A tryptophan sits on a helix at one side of the binding site, a large aromatic ring in a patch otherwise rich in acidic and amide side chains. The site belongs to purine nucleoside phosphorylase from Chlamydiota, and our binder is a nanobody.

The target sequence is: MQFEKSKLQWVEYDLLKDHPVIDAKTYLRHGGASENKFFSLNLSNQVGDSPDSVKMNRDLIKNDIQAANLVFANQIHSNYVAEITKDNFDNVFDADAIVTKEKDIALAITHADCQAALLFDPENNVIAAVHAGFRGLIKNIYQKTIDFMKDRFNSKPKNILACISASLCLKHSEFKNYKKEFPESFWSYKKDNYNFDLWQVAQDQLMKAGLDDKNIEFANECTYCNEKDYFSFRKDNKTGRNASVICLKK

The starting nanobody is: QVQLVETGGGLVQAGGSLRLSCAASGNISRIYVMGWFRQAPGKQRELVAAINMYGDPDYADSVKGRFTISRDNTKGSVYLQMNSLKPEDTAVYYCAADRRYRSDDDYRYWGRGTQVTVSS

Predicted starting complex, target first:
């Protein structure tokens, strides 16, 4: 047995590894200070874990990504987008997407089953981190984020790279109350049961927002299926949160 | 991070069969698409067959009905059953893989290739 679970572990995305000016990681649940249902690298302050444990865990990933500042959104299942700057990074951001062109500020999104998307515009050196649960997908958070990058930073959507984290796969994306929870325009994503293909929703929304399909990468892992490495709210409603992080290197 | 190793190439008479195998090592649970490409001397490399993580295949027109691609996600293996071989199938066959959807030949991971020679 190694000292596994006592060391940080993460997923890297092939598409983003091609760009040495950024560092982008989805941290697995290992190597943290949290105990019990939050064992061990819980990154959320909002799930009932010890604040000291979360602070230690956030310091661990901040040091690993080698960023001067680590910024988490206050995720509210919205379609709101906030710009992070050297002057405002200490603020509380009620938003589900955060965007910056500042070096040395790492952007982080927490998730358990919801999608976290890491976005990079290599032409303008702009990064974003996006939280997209089913409510965010309905409110089209991806389009809102791409529009923000286009309008604020002159990003061309065709050049934007997007990597979507481990999240609920089709088999475990069950919505028995879908007629109440989803508008009719989303019902075509339902398969032979109450399961919705939310990965296909993300793919379609990003392409409609102007991304080239070659610039979209999924982790191709289900958080419910892989409880060894990921927290899953559907699997256990009292659990921690993984973090997906992206940073422009100094 | 992902290595691909092809086996099963060789010399065969026209009308014969060969089965190519490709084993992936590394984190195979995250590979979206695996495929077989081939390159004959003096020609451009071309797609032969690809298969996604759900088992949906795609074939070049020149091999439809003769070749069958299959995939074992647990083992990280992809296979190409080649039947009714013709001399024009003579080429080096390459295994390739990517974590993205690909409709082109710009795959991230490539094997070294295995020679297939079909004699008249």
């Amino acid at each position: 047995m190694q000292f596994e679970k006592s060391k940080l572990q993460w997923v890297e995305y092939d598409l983003l590894k091609d760009h040495p000016v950024i560092d982008a990681k989805t941290y697995l649940r290992h190597g943290g200070a949290s105990e019990n249902k939050f064992f061990s690298l819980n990154l959320s302050n909002q799930v009932g874990d010890s604040p000291d444990s979360v602070k230690m865990n956030r310091d661990l990933i901040k040091n690993d990504i080698q960023a001067a500042n680590l910024v988490f959104a206050n995720q509210i299942h919205s379609n709101y987008v906030a710009e992070i700057t050297k002057d405002n990074f200490d603020n509380v951001f009620d938003a589900d997407a955060i965007v910056t062109k500042e070096k040395d500020i790492a952007l982080a999104i927490t998730h358990a089953d919801c999608q976290a998307a890491l976005l990079f515009d290599p032409e303008n050196n702009v990064i974003a981190a996006v939280h997209a649960g089913f409510r965010g997908l309905i409110k089209n958070i991806y389009q809102k984020t791409i529009d923000f990058m286009k309008d604020r930073f002159n990003s061309k959507p065709k050049n934007i790279l997007a990597c979507i984290s481990a999240s609920l796969c089709l088999k475990h994306s069950e919505f028995k109350n879908y007629k109440k929870e989803f508008p009719e325009s989303f019902w075509s994503y339902k398969k032979d049961n109450y399961n919705f293909d939310l990965w296909q929703v993300a793919q379609d929304q990003l392409m409609k927002a102007g991304l080239d399909d070659k610039n979209i990468e999924f982790a191709n892992e289900c958080t419910y299926c892989n409880e060894k490495d990921y927290f899953s709210f559907r699997k256990d409603n009292k659990t921690g949160r993984n973090a997906s992080v992206i940073c422009l290197k100094k | 991070q992902v290595q691909l190793v092809e086996t099963g190439g060789g010399l065969v008479q026209a009308g014969g069969s060969l089965r190519l195998s490709c084993a992936a090592s590394g984190n195979i649970s995250r590979i979206y698409v695996m495929g077989w490409f081939r390159q004959a001397p003096g020609k451009q490399r071309e797609l032969v067959a690809a298969i996604n993580m759900y088992g949906d295949p795609d074939y070049a027109d020149s091999v439809k009905g003769r070749f069958t691609i299959s995939r074992d996600n647990t083992k990280g293996s992809v296979y190409l059953q080649m039947n009714s071989l013709k001399p024009e199938d003579t080429a080096v066959y390459y295994c390739a893989a990517d974590r993205r959807y690909r409709s082109d030949d710009d795959y991230r991971y490539w094997g070294r290739g295995t020679q297939v020679t079909v004699s008249s």

Residues are numbered sequentially along each chain, not by an antibody scheme. All structures and effects on binding here are computed predictions, and none is measured.

The tryptophan is the target's W199. The site also takes in a stretch from V11 to D18, and another from D213 to E221 that passes through a short strand. The nanobody meets it with all three CDR loops: R30 and Y32 lie in CDR1, M53 in CDR2, and R99, R100, R108 and Y109 in CDR3. Each candidate mutates the working design, the best nanobody so far, and is compared with it. Mutations are always in the binder, and the residues they touch are the target's.

We begin with R30->N/M53->V/R108->K. R30 rests on the target's V11 and E221, hydrogen-bonds to the backbone of E12 and A219, and bonds to N220 through its own backbone. M53 lies against W199 and N220, while R108 forms salt bridges with D14 and D18. Should these mutations be adopted, the target is predicted to be held far more weakly. No reliable pose emerges. All three side chains get shorter and may fall short of their partners, but we cannot apportion the blame.

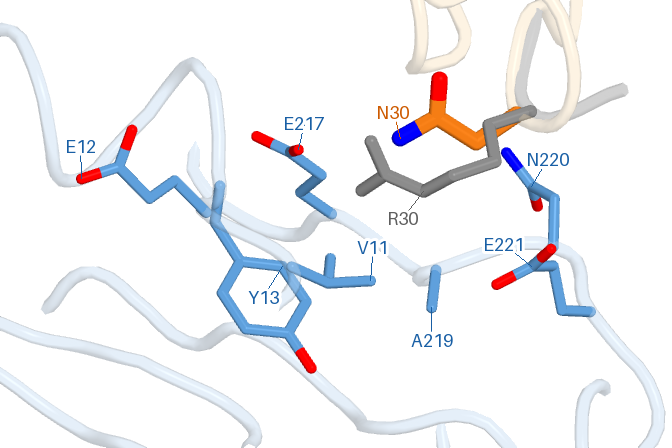
R30->N is laid onto the earlier pose near the target's V11, E12, A219, N220 and E221, with the old side chain gray, the new one orange and target residues blue. The close-ups each come from a single predicted structure, whose polar contacts are dashed; the text follows the consensus of the predictions, so the two can differ.

Now take M53->L alone, replacing the CDR2 methionine that touches W199 and N220. In the prediction, the change seems to hurt. Leucine keeps N220 but loses W199, probably because its branched side chain lacks methionine's flexible reach toward the ring. The starting nanobody remains the working design.

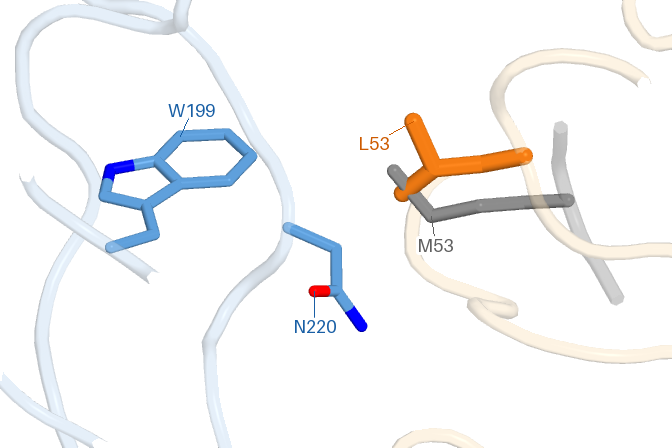
M53->L is shown with the target's W199 and N220.

R30->G/M34->T/R99->S alters two loops. It removes the R30 side chain from beside V11 and E221, changes a CDR1 methionine with no lasting target contact, and replaces R99, which pairs with D14 and bonds through its backbone to N220. The predicted grip on the target loosens greatly, and the complex has no dependable pose. Stripping two arginines from an acidic surface is a plausible cause, though no single mutation is isolated.

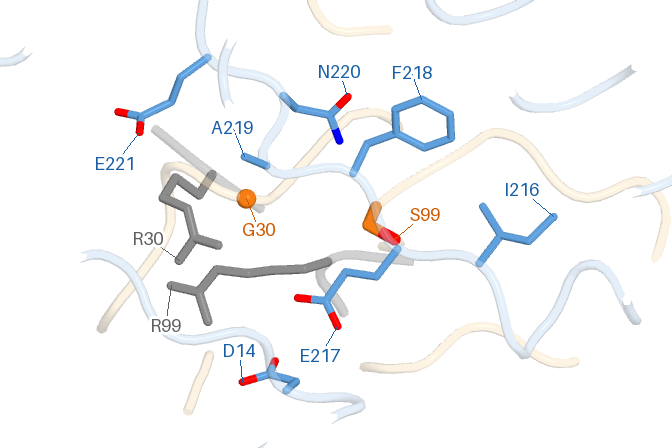
R30->G and R99->S are shown with the target's D14 and residues I216 to E221.

Consider M53->L/Y101->R/D106->S. M53 again starts against W199 and N220; in CDR3, Y101 only grazes D213 and D106 has no regular partner. With these installed, the nanobody is predicted to be a superior binder. R101 forms a salt bridge with D197, hydrogen-bonds to Q200 and lies along Q203 and F218, while the binder's R100 adds contact with K214. L53 touches just N220, and S106 has no steady contact.

Since M53->L hurts on its own, the gain presumably comes from CDR3. The new arginine is the likeliest source, but removing the negative charge at 106 could also help near an acidic target. All three mutations enter the working design.

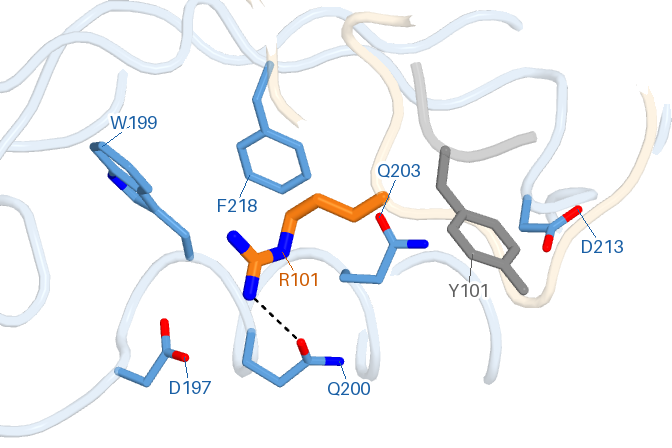
Y101->R is shown with the target's D197, Q200, Q203, D213 and F218.

Next is R100->Y, at a CDR3 arginine that lies against K214 and E217 and hydrogen-bonds to the K214 backbone. Relative to the working design, it is predicted to strongly disfavor complex formation. The variant finds no convincing pose. A rigid, neutral ring probably cannot follow arginine's path and deliver a donor to that backbone.

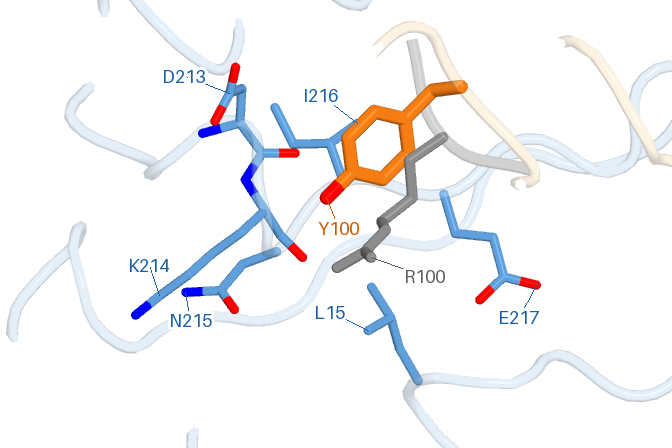
R100->Y is laid onto the earlier pose near the target's L15, K214 and E217.

S29->F enlarges a CDR1 serine that just brushes N220 and E221. Against the working design, the variant roughly ties on predicted affinity. The phenylalanine makes no lasting contact, which suggests that this position lies at the rim and offers the ring nothing to bury itself against. We keep serine.

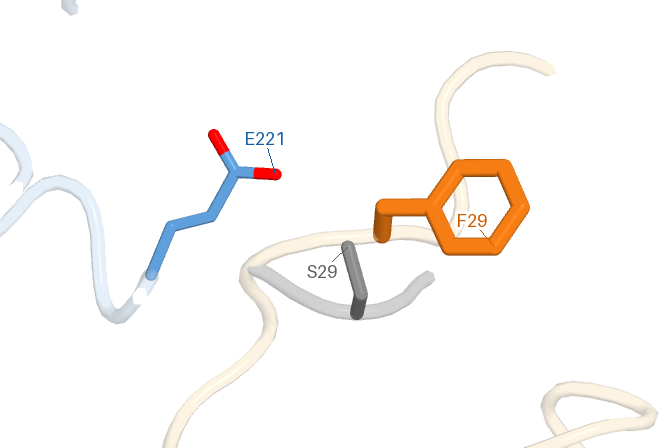
S29->F is shown with the target's E221.

R30->K keeps the positive charge at a residue that now rests on V11, A219 and E221 and bonds through its backbone to N220. Should it be adopted, the target is expected to be held much more weakly. Lysine retains V11, E221 and the backbone bond, and even gains a salt bridge with E221. However, it loses A219, and the binder's L53 comes away from N220. Charge alone is apparently insufficient: arginine's longer reach and flat guanidinium group may be what fits this spot.

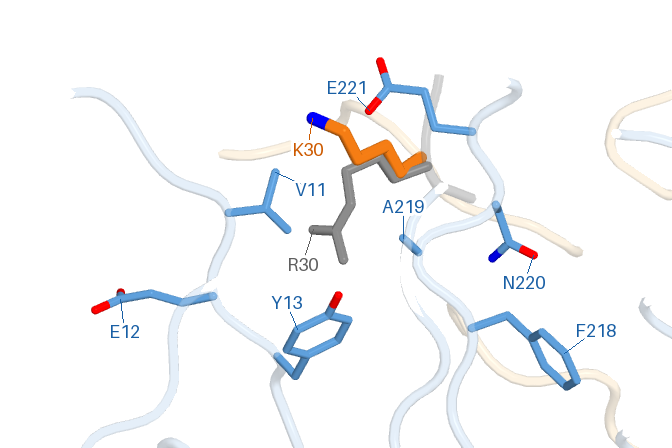
R30->K is shown with the target's V11, E12, A219, N220 and E221.

D104->F replaces a CDR3 aspartate that has no regular contact with the target. The change seems to do essentially nothing to predicted binding. Phenylalanine finds no partner either, so the side chain probably faces solvent, and D104 stays.

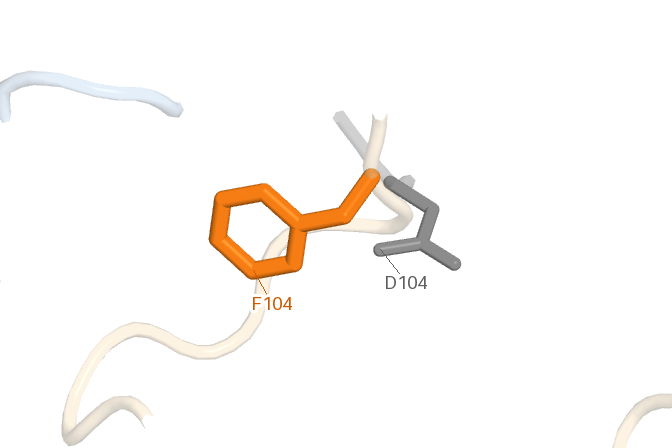
D104->F is shown, with no target residue near enough to draw.

R99->W changes the arginine that forms a salt bridge with D14 and a backbone hydrogen bond to N220. The modelled grip loosens sharply, with no trustworthy pose. Tryptophan cannot supply the charge pair, and its bulk may also disturb the backbone next to N220.

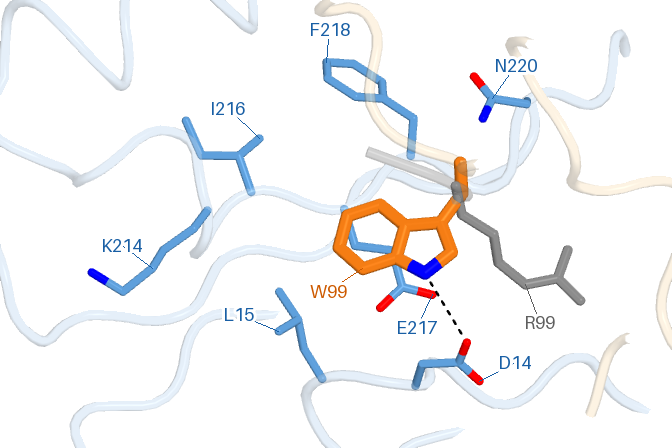
R99->W is shown with the target's D14, L15, E217 and N220.

S103->P concerns a CDR3 serine in glancing contact with D213. With proline installed, the nanobody is predicted to be the better binder. P103 merely brushes K214, and the binder's D104 moves close to the target's D213, a like-charge pairing that would ordinarily be unfavorable. These contacts do not explain the gain. Proline restricts the backbone and may steady the loop in a useful shape. P103 joins the working design.

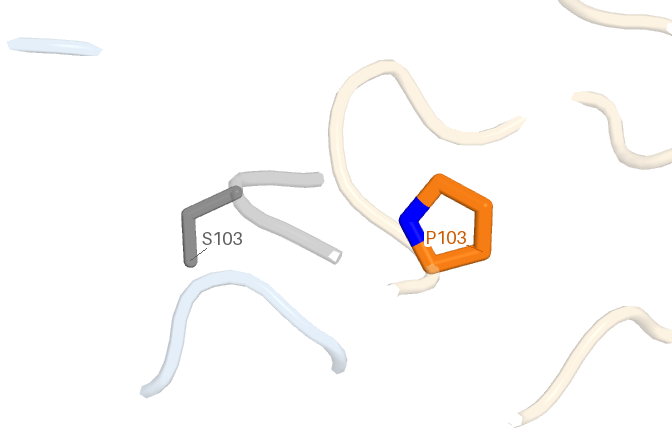
S103->P is shown with the old binder laid onto the new pose and no target residue near enough to draw.

Next door, R102->N shortens an arginine that lies on M207 and D213. Relative to the working design, it seems to leave predicted complex formation about unaffected. Asparagine keeps D213 and lets go of M207, so neither that contact nor the charge appears to contribute much. R102 is retained.

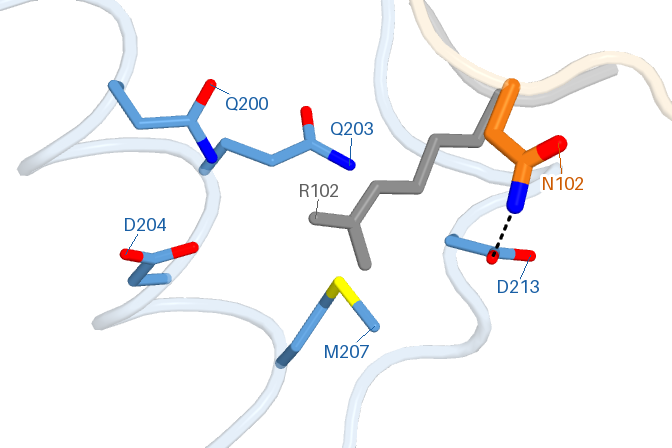
R102->N is shown with the target's Q203, D204, M207 and D213.

Y32->R replaces the CDR1 tyrosine that sits against N220. Against the working design, this variant loses heavily on predicted affinity, and its placement on the target becomes uncertain. A flat ring probably suits the asparagine's amide better than a flexible cation does, and it may also support the surrounding loops.

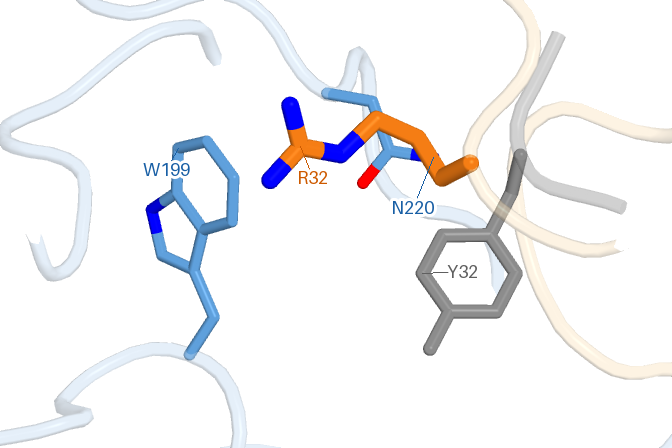
Y32->R is shown with the target's W199 and N220.

R99->L/R101->L/Y109->R lies wholly in CDR3. R99 pairs with D14, bonds to N220 and now also rests on E217. R101 hydrogen-bonds to Q200 and lies on Q203 and F218, and Y109 presses against D14 and hydrogen-bonds to it. Should the set be adopted, the computed hold on the target becomes far weaker, with no reliable pose. Leucine side chains cannot make the arginines' polar bonds, and a new arginine at 109 evidently does not make up the loss. The separate costs are unknown.

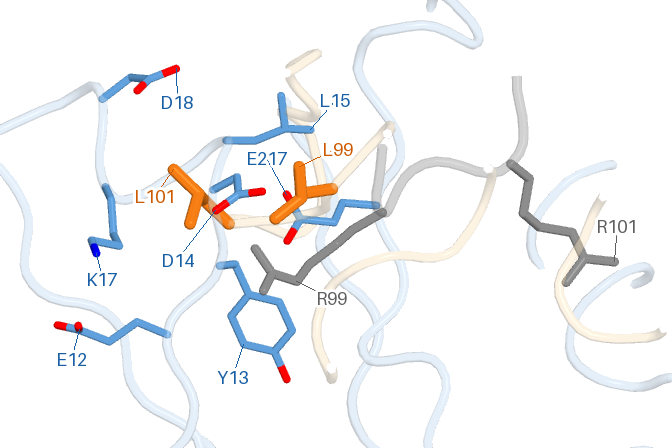
R99->L and R101->L are laid onto the earlier pose, with the target's D14, L15, D18 and E217 drawn.

R100->S trims the arginine that currently spans L15, K214 and E217 and bonds to the K214 backbone. The change seems to hurt predicted binding badly. The nanobody adopts a different pose, in which S100 touches M207. Since a large ring and a small hydroxyl both fare poorly here, arginine's combination of length, charge and hydrogen bonding probably helps fix the orientation.

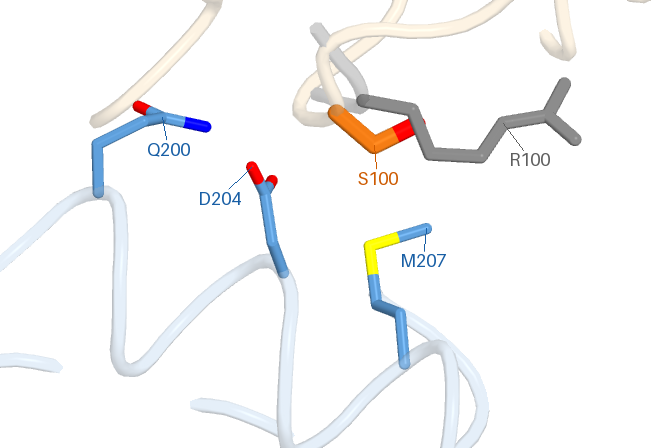
R100->S is shown with the old binder laid onto the new pose, near the target's Q200, D204 and M207.

R100->N/S106->G/Y109->H alters that same arginine on L15, K214 and E217, together with a serine that skims K214 and the tyrosine bonded to D14. The predicted grip loosens greatly, and no credible pose is found. Losing R100 could be enough, judging by the single mutations, so we learn little about the other two positions.

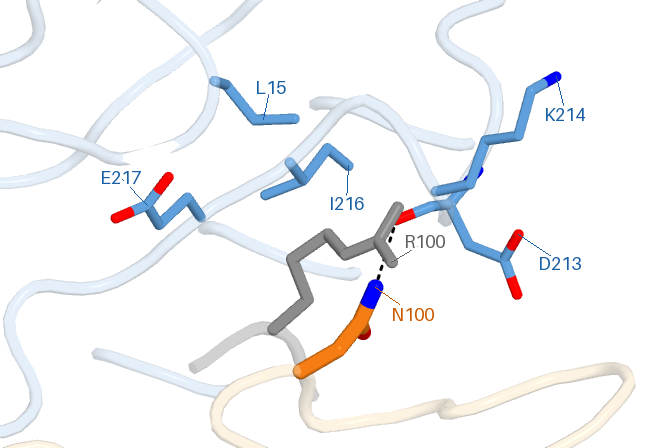
R100->N is shown with the target's L15, D213, K214 and E217.

Y54->F/R99->A/R101->I removes the hydroxyl from a CDR2 tyrosine that lightly touches W199. It also replaces R99, at D14, E217 and N220, and R101, at Q200, Q203 and F218. With these installed, the nanobody is expected to be a far inferior binder, and it lacks a dependable pose. The lost polar bonds of the arginines are the likely reason, although Y54->F cannot be judged separately.

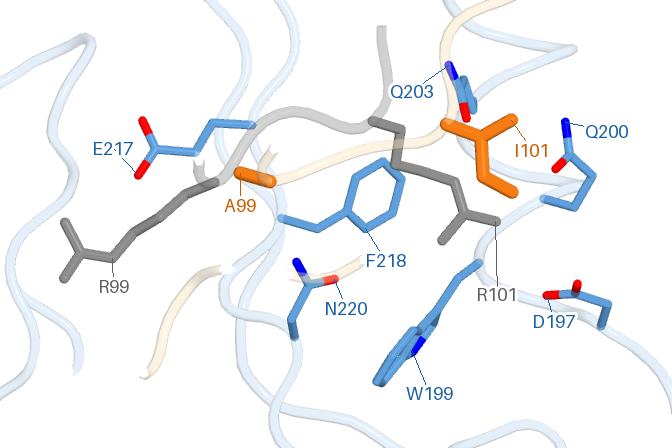
R99->A and R101->I are shown with the target's Q200, Q203, E217, F218 and N220.

R30->L puts a hydrophobic side chain where arginine touches V11, A219 and E221, bonds to the E12 backbone, and uses its own backbone to hold N220. Relative to the working design, it is predicted to disfavor complex formation. Leucine keeps only E221 and the N220 bond, and the binder's L53 again leaves N220. Meanwhile R99 picks up the E12 backbone and a salt bridge with E217. That compensation may be why leucine costs less than lysine, though neither reproduces arginine's fit against A219. R30 stays.

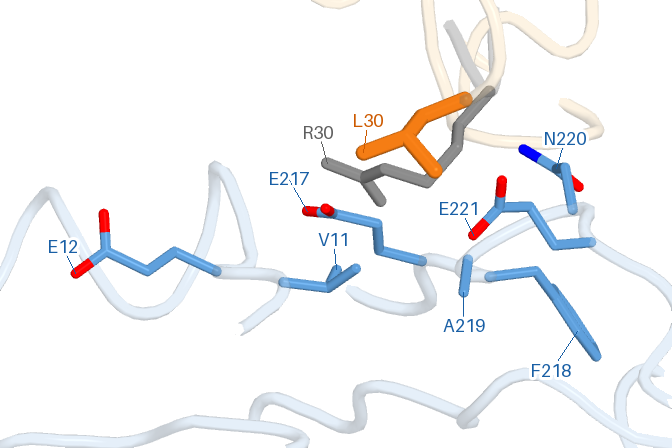
R30->L is shown with the target's V11, E12, E217, A219, N220 and E221.

The best design overall carries M53->L/Y101->R/S103->P/D106->S. It is predicted to bind far better than the starting nanobody, with moderate confidence in the modelled interface.

Its sequence is: QVQLVETGGGLVQAGGSLRLSCAASGNISRIYVMGWFRQAPGKQRELVAAINLYGDPDYADSVKGRFTISRDNTKGSVYLQMNSLKPEDTAVYYCAADRRRRPDDSYRYWGRGTQVTVSS

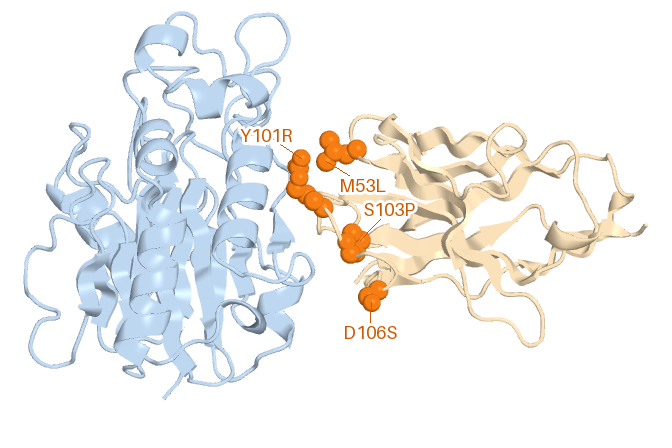
The final complex is shown with the target pale blue, the binder pale orange and the side chains that differ from the start as orange spheres.

For this target, the predictions favor arginines that combine reach with specific polar bonds. The binder's R30 fits among the target's V11, E12, A219 and E221, R99 pairs with D14, and R100 spans L15 and E217 to reach the K214 backbone. The target's N220 receives backbone bonds from R30 and R99, and appears to prefer an aromatic ring at binder position 32. R101 extends the interface to Q200, Q203 and F218, though its benefit is never isolated. R108 and Y109 cover D18 and D14, but are likewise changed only alongside other residues.

The predictions also favor proline at 103, perhaps for loop shape. At 53, methionine reaches W199 and beats leucine in the only direct comparison, so the final design's L53 may be a passenger. Positions 29, 102 and 104 tolerate the substitutions tried, without gain. What the predictions discourage is replacing the arginine at 30, 99 or 100, even with lysine in the case of R30, or trading the ring of Y32 for another positive charge simply because the target is acidic.